The starting design was a 119-residue nanobody, modelled with its framework and CDR2 lying across the helices of a bacterial plasmid stabilization protein and its CDR3 beside the target's first strand.

Target: MQIEYRKKFLKQLAELPITVRPKIEQFVFEGLIKANSVFELGKVEKMQGYDGFYKVRFGDYRVGLIIKDDLVVVATVMHRKEIYKFFP

Starting nanobody: QVQLQESGGGLVQAGGSLRLSCAASGYIFNIDLMAWYRQAPGKEREFVAAIIDSGATFYADSVKGRFTISRDNAKNTVYLQMNSLKPEDTAVYYCAADIKVGGRNRLYWGQGTQVTVSS

Backbone model:
Amino acid sequence: MQIEYRKKFLKQLAELPITVRPKIEQFVFEGLIKANSVFELGKVEKMQGYDGFYKVRFGDYRVGLIIKDDLVVVATVMHRKEIYKFFP
Amino acid sequence: QVQLQESGGGLVQAGGSLRLSCAASGYIFNIDLMAWYRQAPGKEREFVAAIIDSGATFYADSVKGRFTISRDNAKNTVYLQMNSLKPEDTAVYYCAADIKVGGRNRLYWGQGTQVTVSS
Repeated sequence: MQIEYRKKFLKQLAELPITVRPKIEQFVFEGLIKANSVFELGKVEKMQGYDGFYKVRFGDYRVGLIIKDDLVVVATVMHRKEIYKFFP
Repeated sequence: QVQLQESGGGLVQAGGSLRLSCAASGYIFNIDLMAWYRQAPGKEREFVAAIIDSGATFYADSVKGRFTISRDNAKNTVYLQMNSLKPEDTAVYYCAADIKVGGRNRLYWGQGTQVTVSS
């Protein structure tokens, strides 16, 4: 499994509240690295109507993933109220 | 061809310090993230620290306050200053970088450097 971190995602991650940021850091920097498939990690949800687009819930925040073949793109992290406006 | 080369590993007594370096070489457009991982015998590889091009840093809870990641963008080099080392820090330390080559970002890995902390 190949992993790409988008620059926008990395910037958004650095700006997250301390109450959620460590959990998301562990998921993207450790969980994804260890996994053979992102679906092994659980709680990965397909975005309705969009092939290859997924989200993962962390409290009030959502991590947006784009999955194509062997590539996982960590695209964005936003508050649940915002992510559906901007992702996909 | 992109390569990551770690250096600075070795044997140190508990409570001591080491500084790891990792230089990225080859045809590189930019590096969005540089990171350190480690793997102890019989354990899975674990995240240690990361730094992005803006200078923002991320740390595993087990190393916060003891380890400091920094980067020199002119040299495409990341550093890990490891202070107050514990036997539990004994591992092979791997450099990772999210490098843009030929219009694509990919996560590249170094070969690793051994750090051994004796009690």

With residues numbered sequentially along each chain, the binder's F58 sat among target L13, A14, R21, E25 and F29. Binder L33, Y37, F47, I52 and W109 covered a hydrophobic patch formed by target L10, F29 and I33. At the edges, binder E44 and D53 made salt bridges to target K34 and K7, respectively.

All structures and outcomes here were computed from models of the interface, not measured. Each round made swaps in the best binder so far, called the parent.

## Round 1: F58→N/N105→R

Binding after F58→N/N105→R was predicted to be far weaker. In the parent, F58 had nestled against the target's helices, while N105 in CDR3 rested on target E4. The variant could not be placed reliably, so its contacts are unknown. Trading a large aromatic ring for a small polar amide plausibly removed important packing, although the arginine may also have hurt.

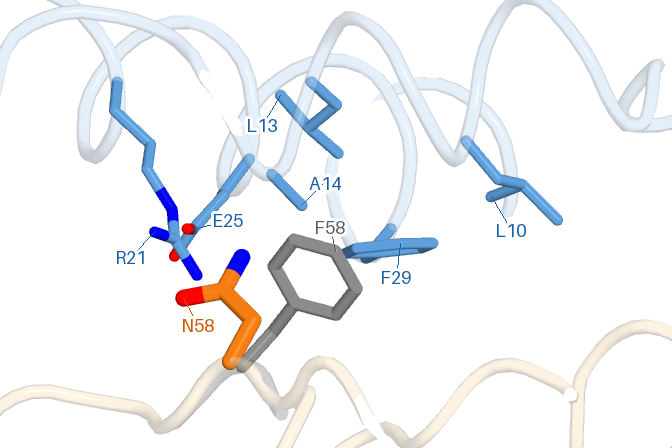
F58→N laid onto the parent's pose, with the old side chain gray, the new one orange, and target L10, L13, A14, R21, E25 and F29 blue. The close-ups each come from a single predicted structure, whose polar contacts are dashed; the description keeps to bonds found in a majority of the models.

## Round 2: F58→Y/R106→M

After F58→Y/R106→M, the binder was predicted to hold the target far more loosely than the parent did. R106 in CDR3 had only grazed target Q2, which makes the well-surrounded F58 the likelier source of trouble. Tyrosine adds just a hydroxyl, but that group needs both room and a polar partner. Again, no trustworthy pose emerged to check the idea.

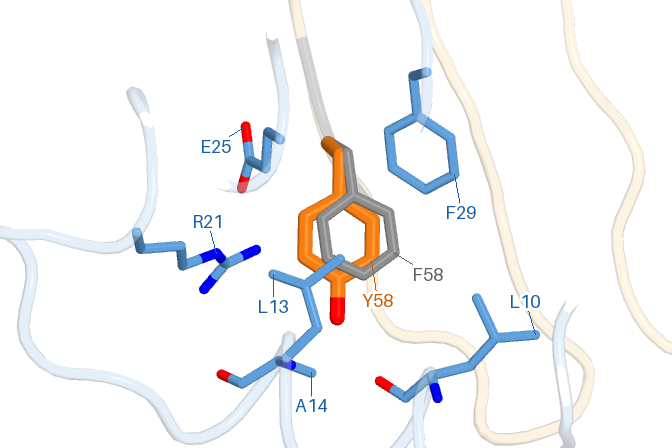
F58→Y laid onto the parent's pose, among target L10, L13, A14, R21, E25 and F29.

## Round 3: Y59→V/L107→Y

In the Y59→V/L107→Y variant, predicted recognition of the target was about the same. Binder position 59 in CDR2 brushed target E25 with either side chain. In CDR3, L107 had skimmed target I3, Y5 and I33, and tyrosine settled more fully against Y5 and I33. The extra packing brought no net gain, and the parent stayed.

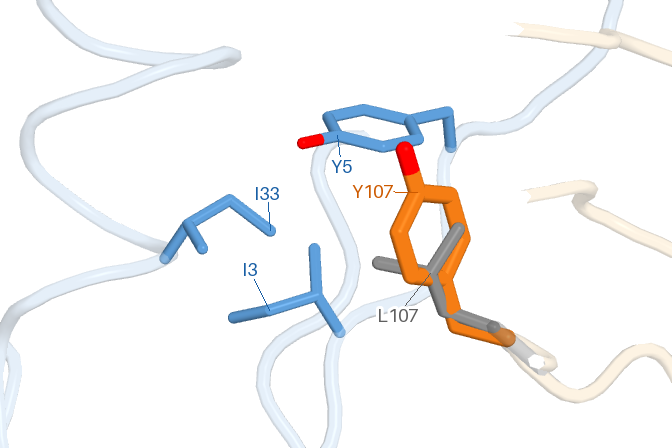
L107→Y beside target I3, Y5 and I33.

## Round 4: Y59→R/D98→Y

The Y59→R/D98→Y variant's predicted affinity decreased. D98 in CDR3 had hydrogen-bonded to the backbone of target Y5, whereas tyrosine leaned on target E4 and Y5. Elsewhere, binder N105 lost its packing against target E4, as did binder E44 against target K34, suggesting that the bulky ring disturbed the fit. R59, despite its complementary charge, still only brushed target E25.

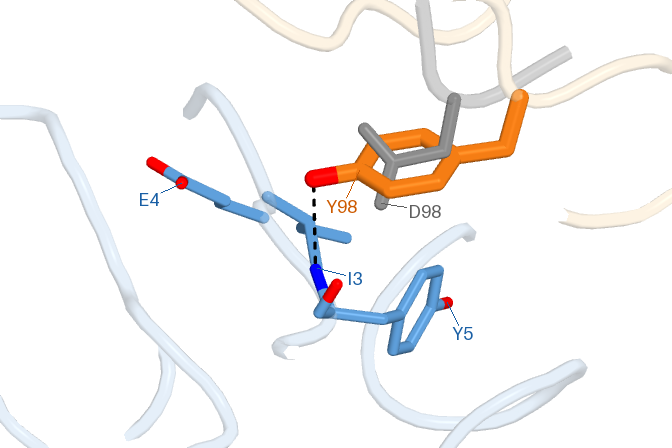
D98→Y beside target I3, E4 and Y5.

## Round 5: D32→R/L33→Y

Modelled binding after D32→R/L33→Y was much weaker. In the parent's CDR1, L33 had fitted against target L10 and F29, and D32 had lightly touched target Y5, K7 and L10. The variant had no dependable pose. Tyrosine may have overfilled the leucine's space, and arginine may have been repelled by target K7.

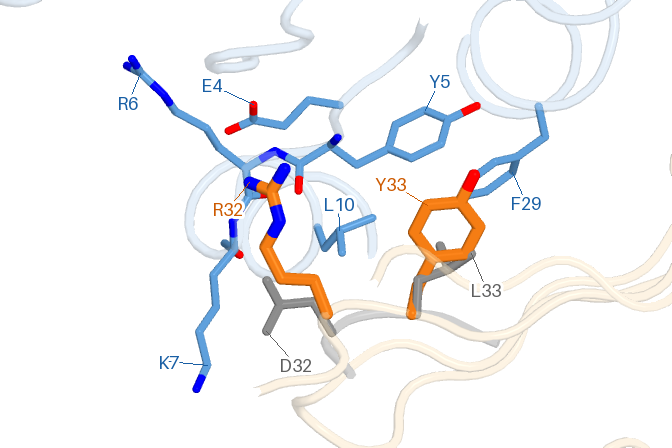
D32→R/L33→Y laid onto the parent's pose, near target Y5, K7, L10 and F29.

## Round 6: D98→S/G102→R

After D98→S/G102→R, the binder was expected to grip the target more tightly than the parent did. Serine gave up the hydrogen bond to the backbone of target Y5 and kept only a light touch, while CDR3 position 102 made no lasting contact before or after. Stripping water from a carboxylate is costly, so a small neutral residue may suit position 98 better, though the arginine could have helped indirectly. This variant became the parent.

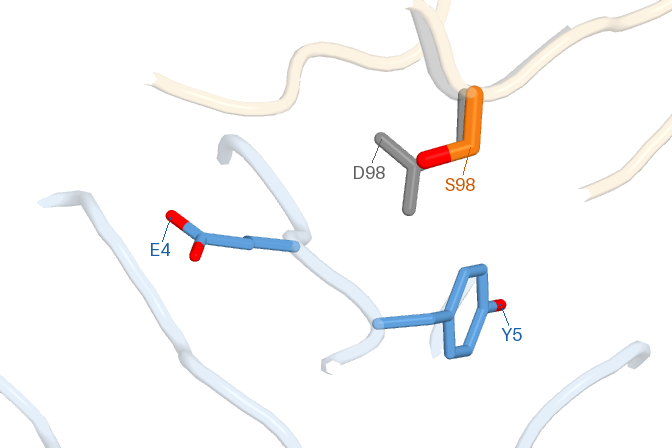
D98→S beside target E4 and Y5.

## Round 7: D53→S/F58→Y

In the D53→S/F58→Y variant, computed recognition was far poorer. Serine could not keep the salt bridge that D53 in CDR2 had made with target K7. Y58 gained a hydrogen bond to the backbone of target L10 and retained most of the ring's packing, but no longer rested on target R21. Either loss could have outweighed the new bond.

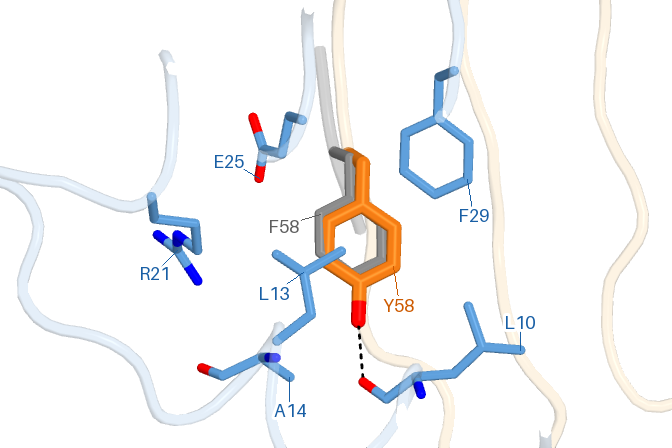
F58→Y among target L10, L13, A14, R21, E25 and F29.

## Round 8: F29→S/K100→F

The F29→S/K100→F variant's predicted affinity increased. This F29 was the binder's own, in CDR1, and neither it nor position 100 in CDR3 engaged the target consistently, before or after. Elsewhere, a close approach between binder E46 and target E30 disappeared. Separating those negative charges may have helped, but the contacts do not show how either swap would cause it. Both were carried forward.

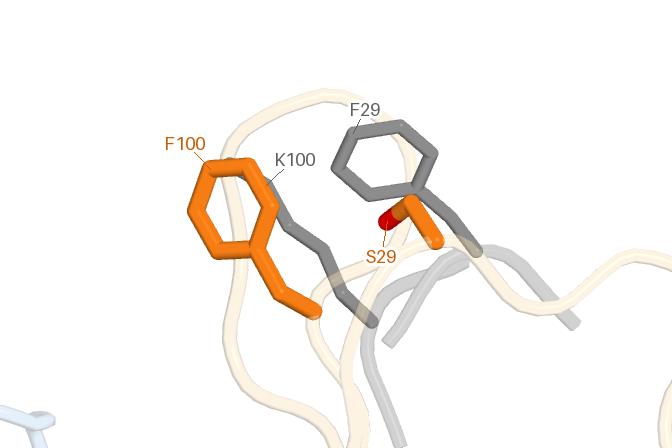
The binder's F29→S/K100→F swaps, with no target residue near enough to draw.

## Round 9: L33→M/A56→M

Binding after L33→M/A56→M was computed to be far weaker. M33 met target Y5, L10 and F29, just as leucine did in this parent. In CDR2, M56 pressed against target A14, which alanine had hardly reached, and neighboring binder T57 lost its backbone hydrogen bond to target R21. The longer residue at 56 may have nudged the loop away, or the flexible methionine at 33 may have fitted less well.

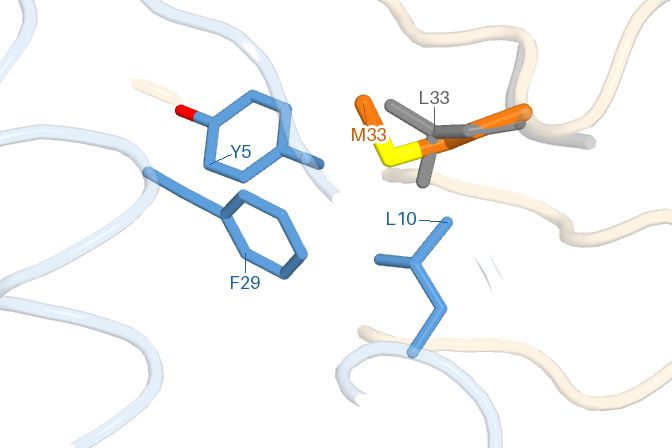
L33→M against target Y5, L10 and F29.

## Round 10: Y59→K/R104→T

After Y59→K/R104→T, the binder's predicted hold was looser than the parent's. R104 in CDR3 had lain against target E4 and formed a salt bridge with it. The short, neutral threonine did neither, a likely reason for the decline even though binder N105 moved against that glutamate. K59 stayed in marginal contact with target E25.

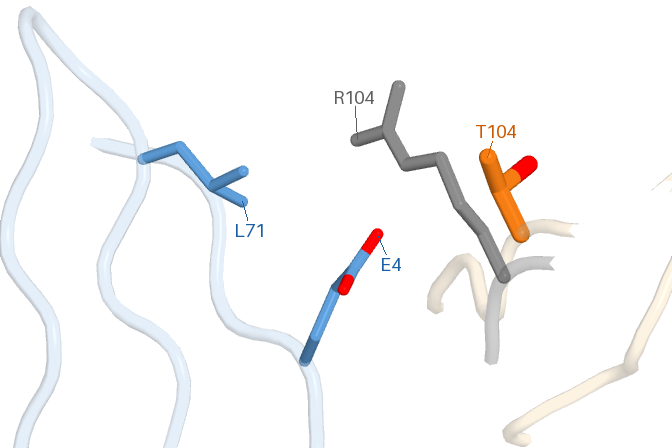
R104→T near target E4 and L71.

## Round 11: I28→T/I31→P

In the I28→T/I31→P variant, modelled recognition was better. Neither CDR1 position made persistent contact with the target in either design, but binder N105 gained packing against target Y5. Proline may have steadied the loop, and threonine tolerates water better than isoleucine does, though the contacts leave the cause open. The variant became the new parent.

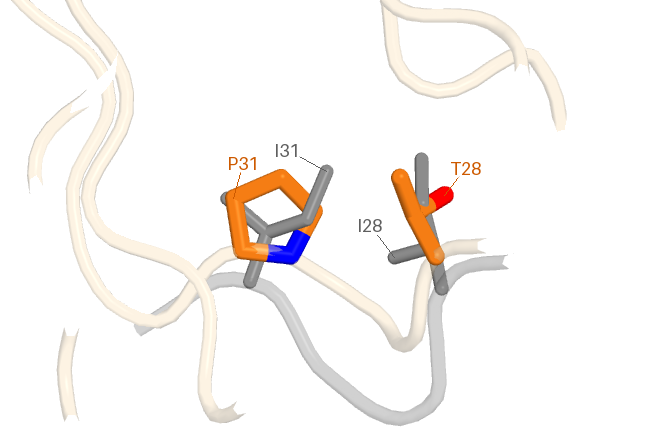
I28→T/I31→P, with no target residue near enough to draw.

## Round 12: D53→S/F100→K

The D53→S/F100→K variant's computed affinity decreased. S53 again lost the salt bridge to target K7, and the restored lysine at 100 stayed clear of the target. Packing in CDR3 also shifted, with R104 easing off target E4 and N105 moving from target Y5 to E4. The missing charge pair offers the most direct explanation, but undoing part of round 8 may have contributed.

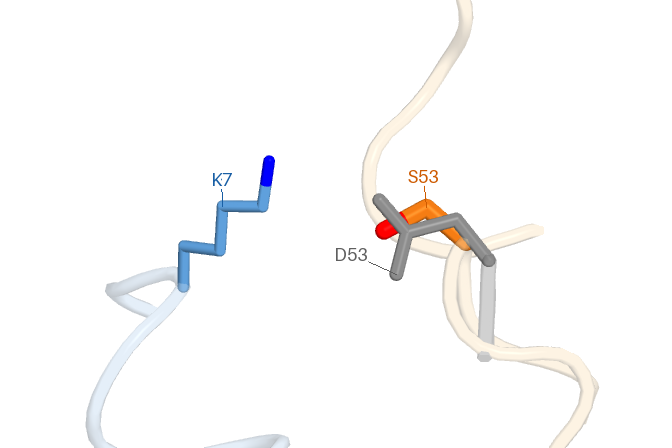
D53→S beside target K7.

## Round 13: I52→V/F58→Y

Predicted binding after I52→V/F58→Y was much weaker. V52 in CDR2 still met target L10, though with one carbon fewer to offer. Y58 exchanged packing against target A14 for a hydrogen bond to its backbone, and binder N105 came away from target Y5. As in round 7, finding a polar partner for the tyrosine did not rescue the variant.

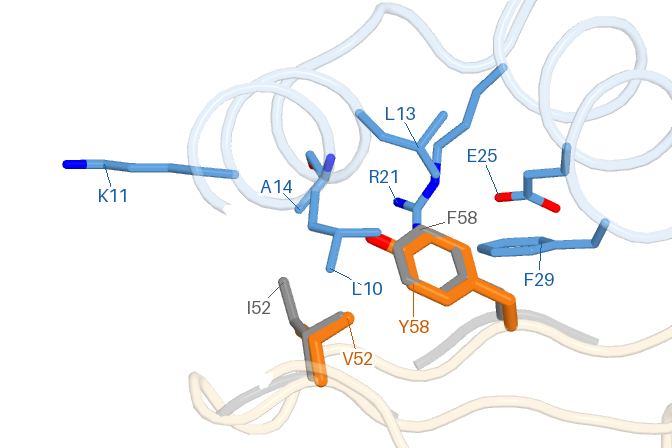
I52→V/F58→Y near target L10, L13, A14, R21, E25 and F29.

## Round 14: S98→N/R102→G

After S98→N/R102→G, the binder was predicted to hold on more loosely than the parent. N98 lay against target Y5 and restored the hydrogen bond to its backbone. However, binder L33 lost its packing against Y5, and R104 lost both packing and salt bridge with target E4, which binder N105 now met. A larger residue at 98 may have displaced more useful contacts. Position 102 remained off the interface, although glycine could have loosened the loop.

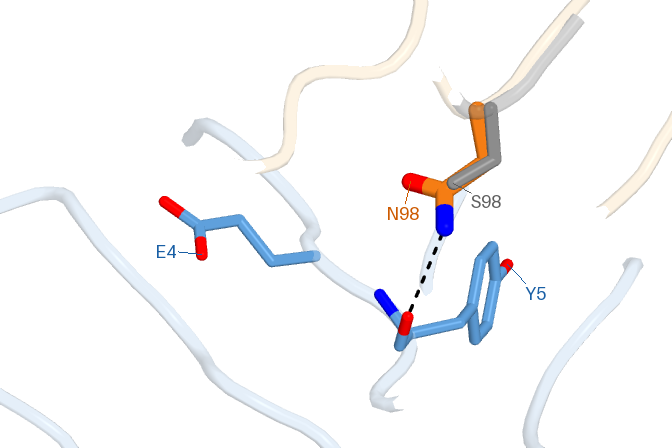
S98→N beside target E4 and Y5.

## Round 15: I52→V/N105→T

In the I52→V/N105→T variant, recognition was predicted to be far poorer. N105 had rested on target Y5, but threonine sat against target E4, and binder R104 lost its packing and salt bridge there. The branched threonine may have rearranged this stretch of CDR3. V52 kept contact with target L10, yet it had now appeared in two large declines and could share the blame.

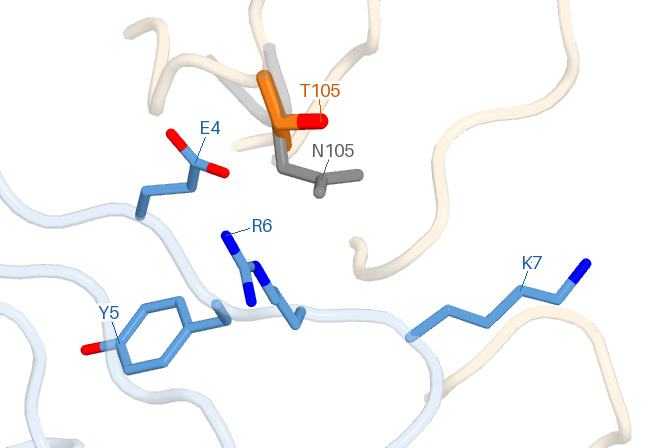
N105→T alongside target E4, Y5, R6 and K7.

## Round 16: L33→Y/F58→V

The L33→Y/F58→V variant's modelled affinity fell sharply. Both original side chains had pressed on target F29, with L33 also covering target Y5 and L10. No reliable pose was found for the variant. Tyrosine was plausibly too large for one site, and valine too small to replace a ring at the other.

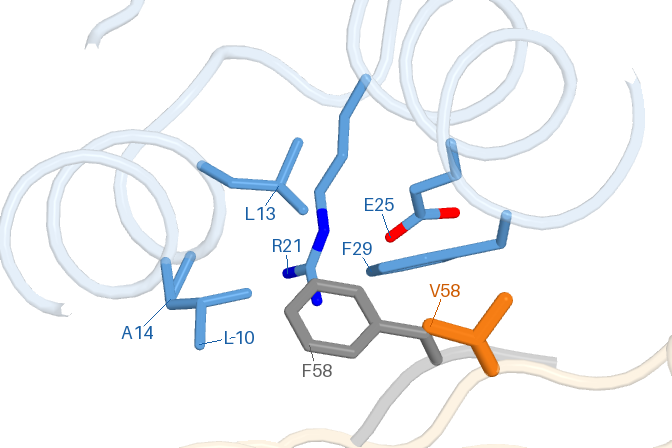
F58→V laid onto the parent's pose, among target L10, L13, A14, R21, E25 and F29.

## Round 17: F58→Y/I99→V

Binding after F58→Y/I99→V was expected to be far weaker. Y58 stayed against target L13, R21, E25 and F29 but lost its packing with A14, and binder N105 slipped off target Y5. The CDR3 swap at 99 was conservative and away from the interface. Tyrosine at 58 was never tested alone, but large declines with four different partners suggest that the site had little tolerance for its hydroxyl.

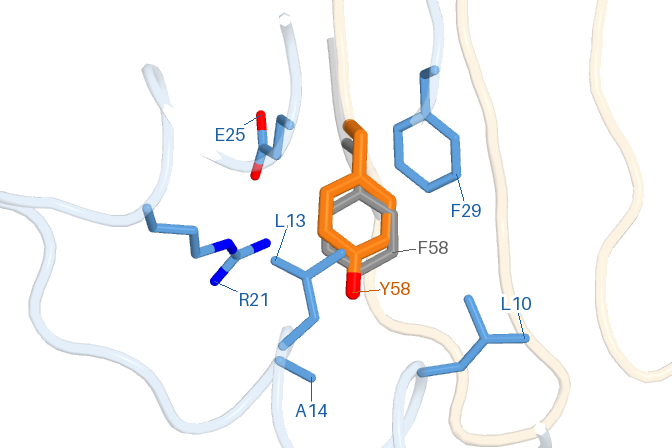
F58→Y with target L10, L13, A14, R21, E25 and F29 around it.

## Round 18: T57→I/R104→Q

After T57→I/R104→Q, the binder's computed grip was looser than the parent's. I57 preserved the hydrogen bond to target R21, which runs through the binder's backbone. Q104 only grazed target E4 and L71, without the salt bridge. Binder L33 and N105 also lost their packing against target Y5, with N105 shifting to target E4. Glutamine is fairly long but neutral, so together with round 10 this suggests that arginine's charge mattered.

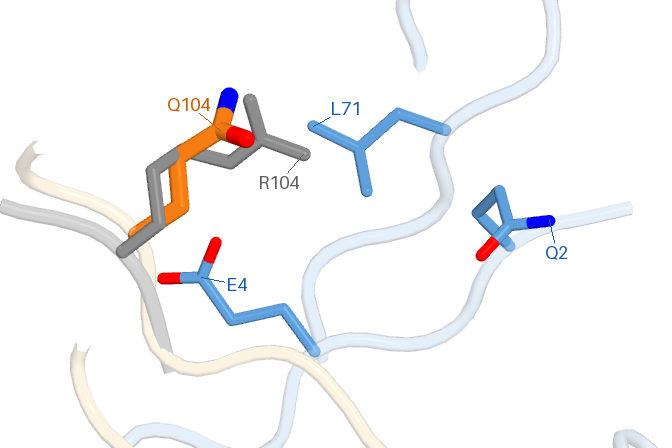
R104→Q near target Q2, E4 and L71.

## Round 19: I52→M/L107→F

The I52→M/L107→F variant's predicted affinity decreased. M52 reached target K11 as well as L10, and F107 sat more firmly on target Y5 and I33 than leucine had. Meanwhile, packing was lost between binder L33 and target Y5, and between binder F47 and target E30. The new side chains may have gained their contacts at the expense of the wider fit.

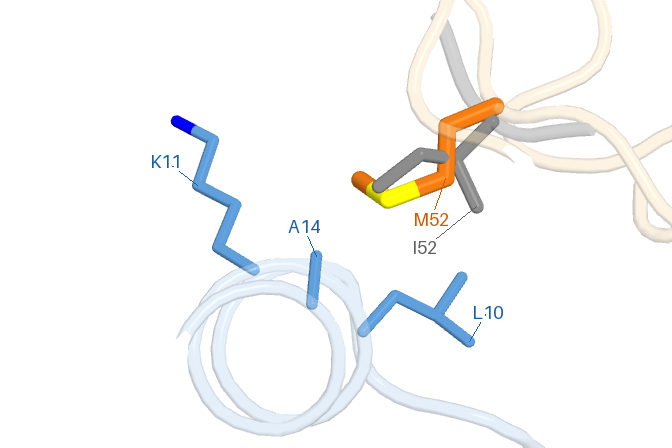
I52→M beside target L10, K11 and A14.

## The final design

The best design overall came from round 11: QVQLQESGGGLVQAGGSLRLSCAASGYTSNPDLMAWYRQAPGKEREFVAAIIDSGATFYADSVKGRFTISRDNAKNTVYLQMNSLKPEDTAVYYCAASIFVRGRNRLYWGQGTQVTVSS

It carried I28→T/F29→S/I31→P/D98→S/K100→F/G102→R and was predicted to bind far better than the starting nanobody, with a confidently modelled interface. None of these swaps supplied a substantial contact of its own, so their benefit was probably indirect. Compared with the start, binder R104 had gained a salt bridge to target E4, binder L33 and N105 rested on target Y5, and binder D32 lay against target K7.

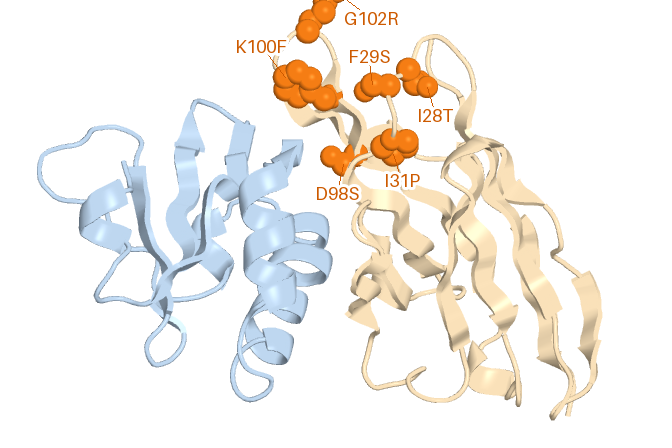
The final complex, with the target pale blue, the binder pale orange and the side chains that differ from the start as orange spheres.

## What this target wants

The predictions favor a closely fitted hydrophobic center over the target's helices. On the binder, that means phenylalanine at 58, leucine at 33 and isoleucine at 52. Even conservative replacements there accompanied large losses, although each came with a second swap. Framework residues Y37, F47 and W109 completed the cover over target F29 and I33 and were never varied.

Around that center, the models favor complementary charges: binder D53 facing target K7, R104 facing target E4, and the untested E44 facing target K34. They also favor keeping the backbone of binder position 57 within reach of target R21. Along the target's first strand, the preferred arrangement had a small, neutral serine at binder position 98 and asparagine at 105.

The predictions argue against adding a hydroxyl to the ring at 58, removing the salt bridges, or adding bulk that gains a local contact while disturbing others. They favor preserving the central side chains and looking for improvements in the CDR1 and CDR3 residues just outside the interface.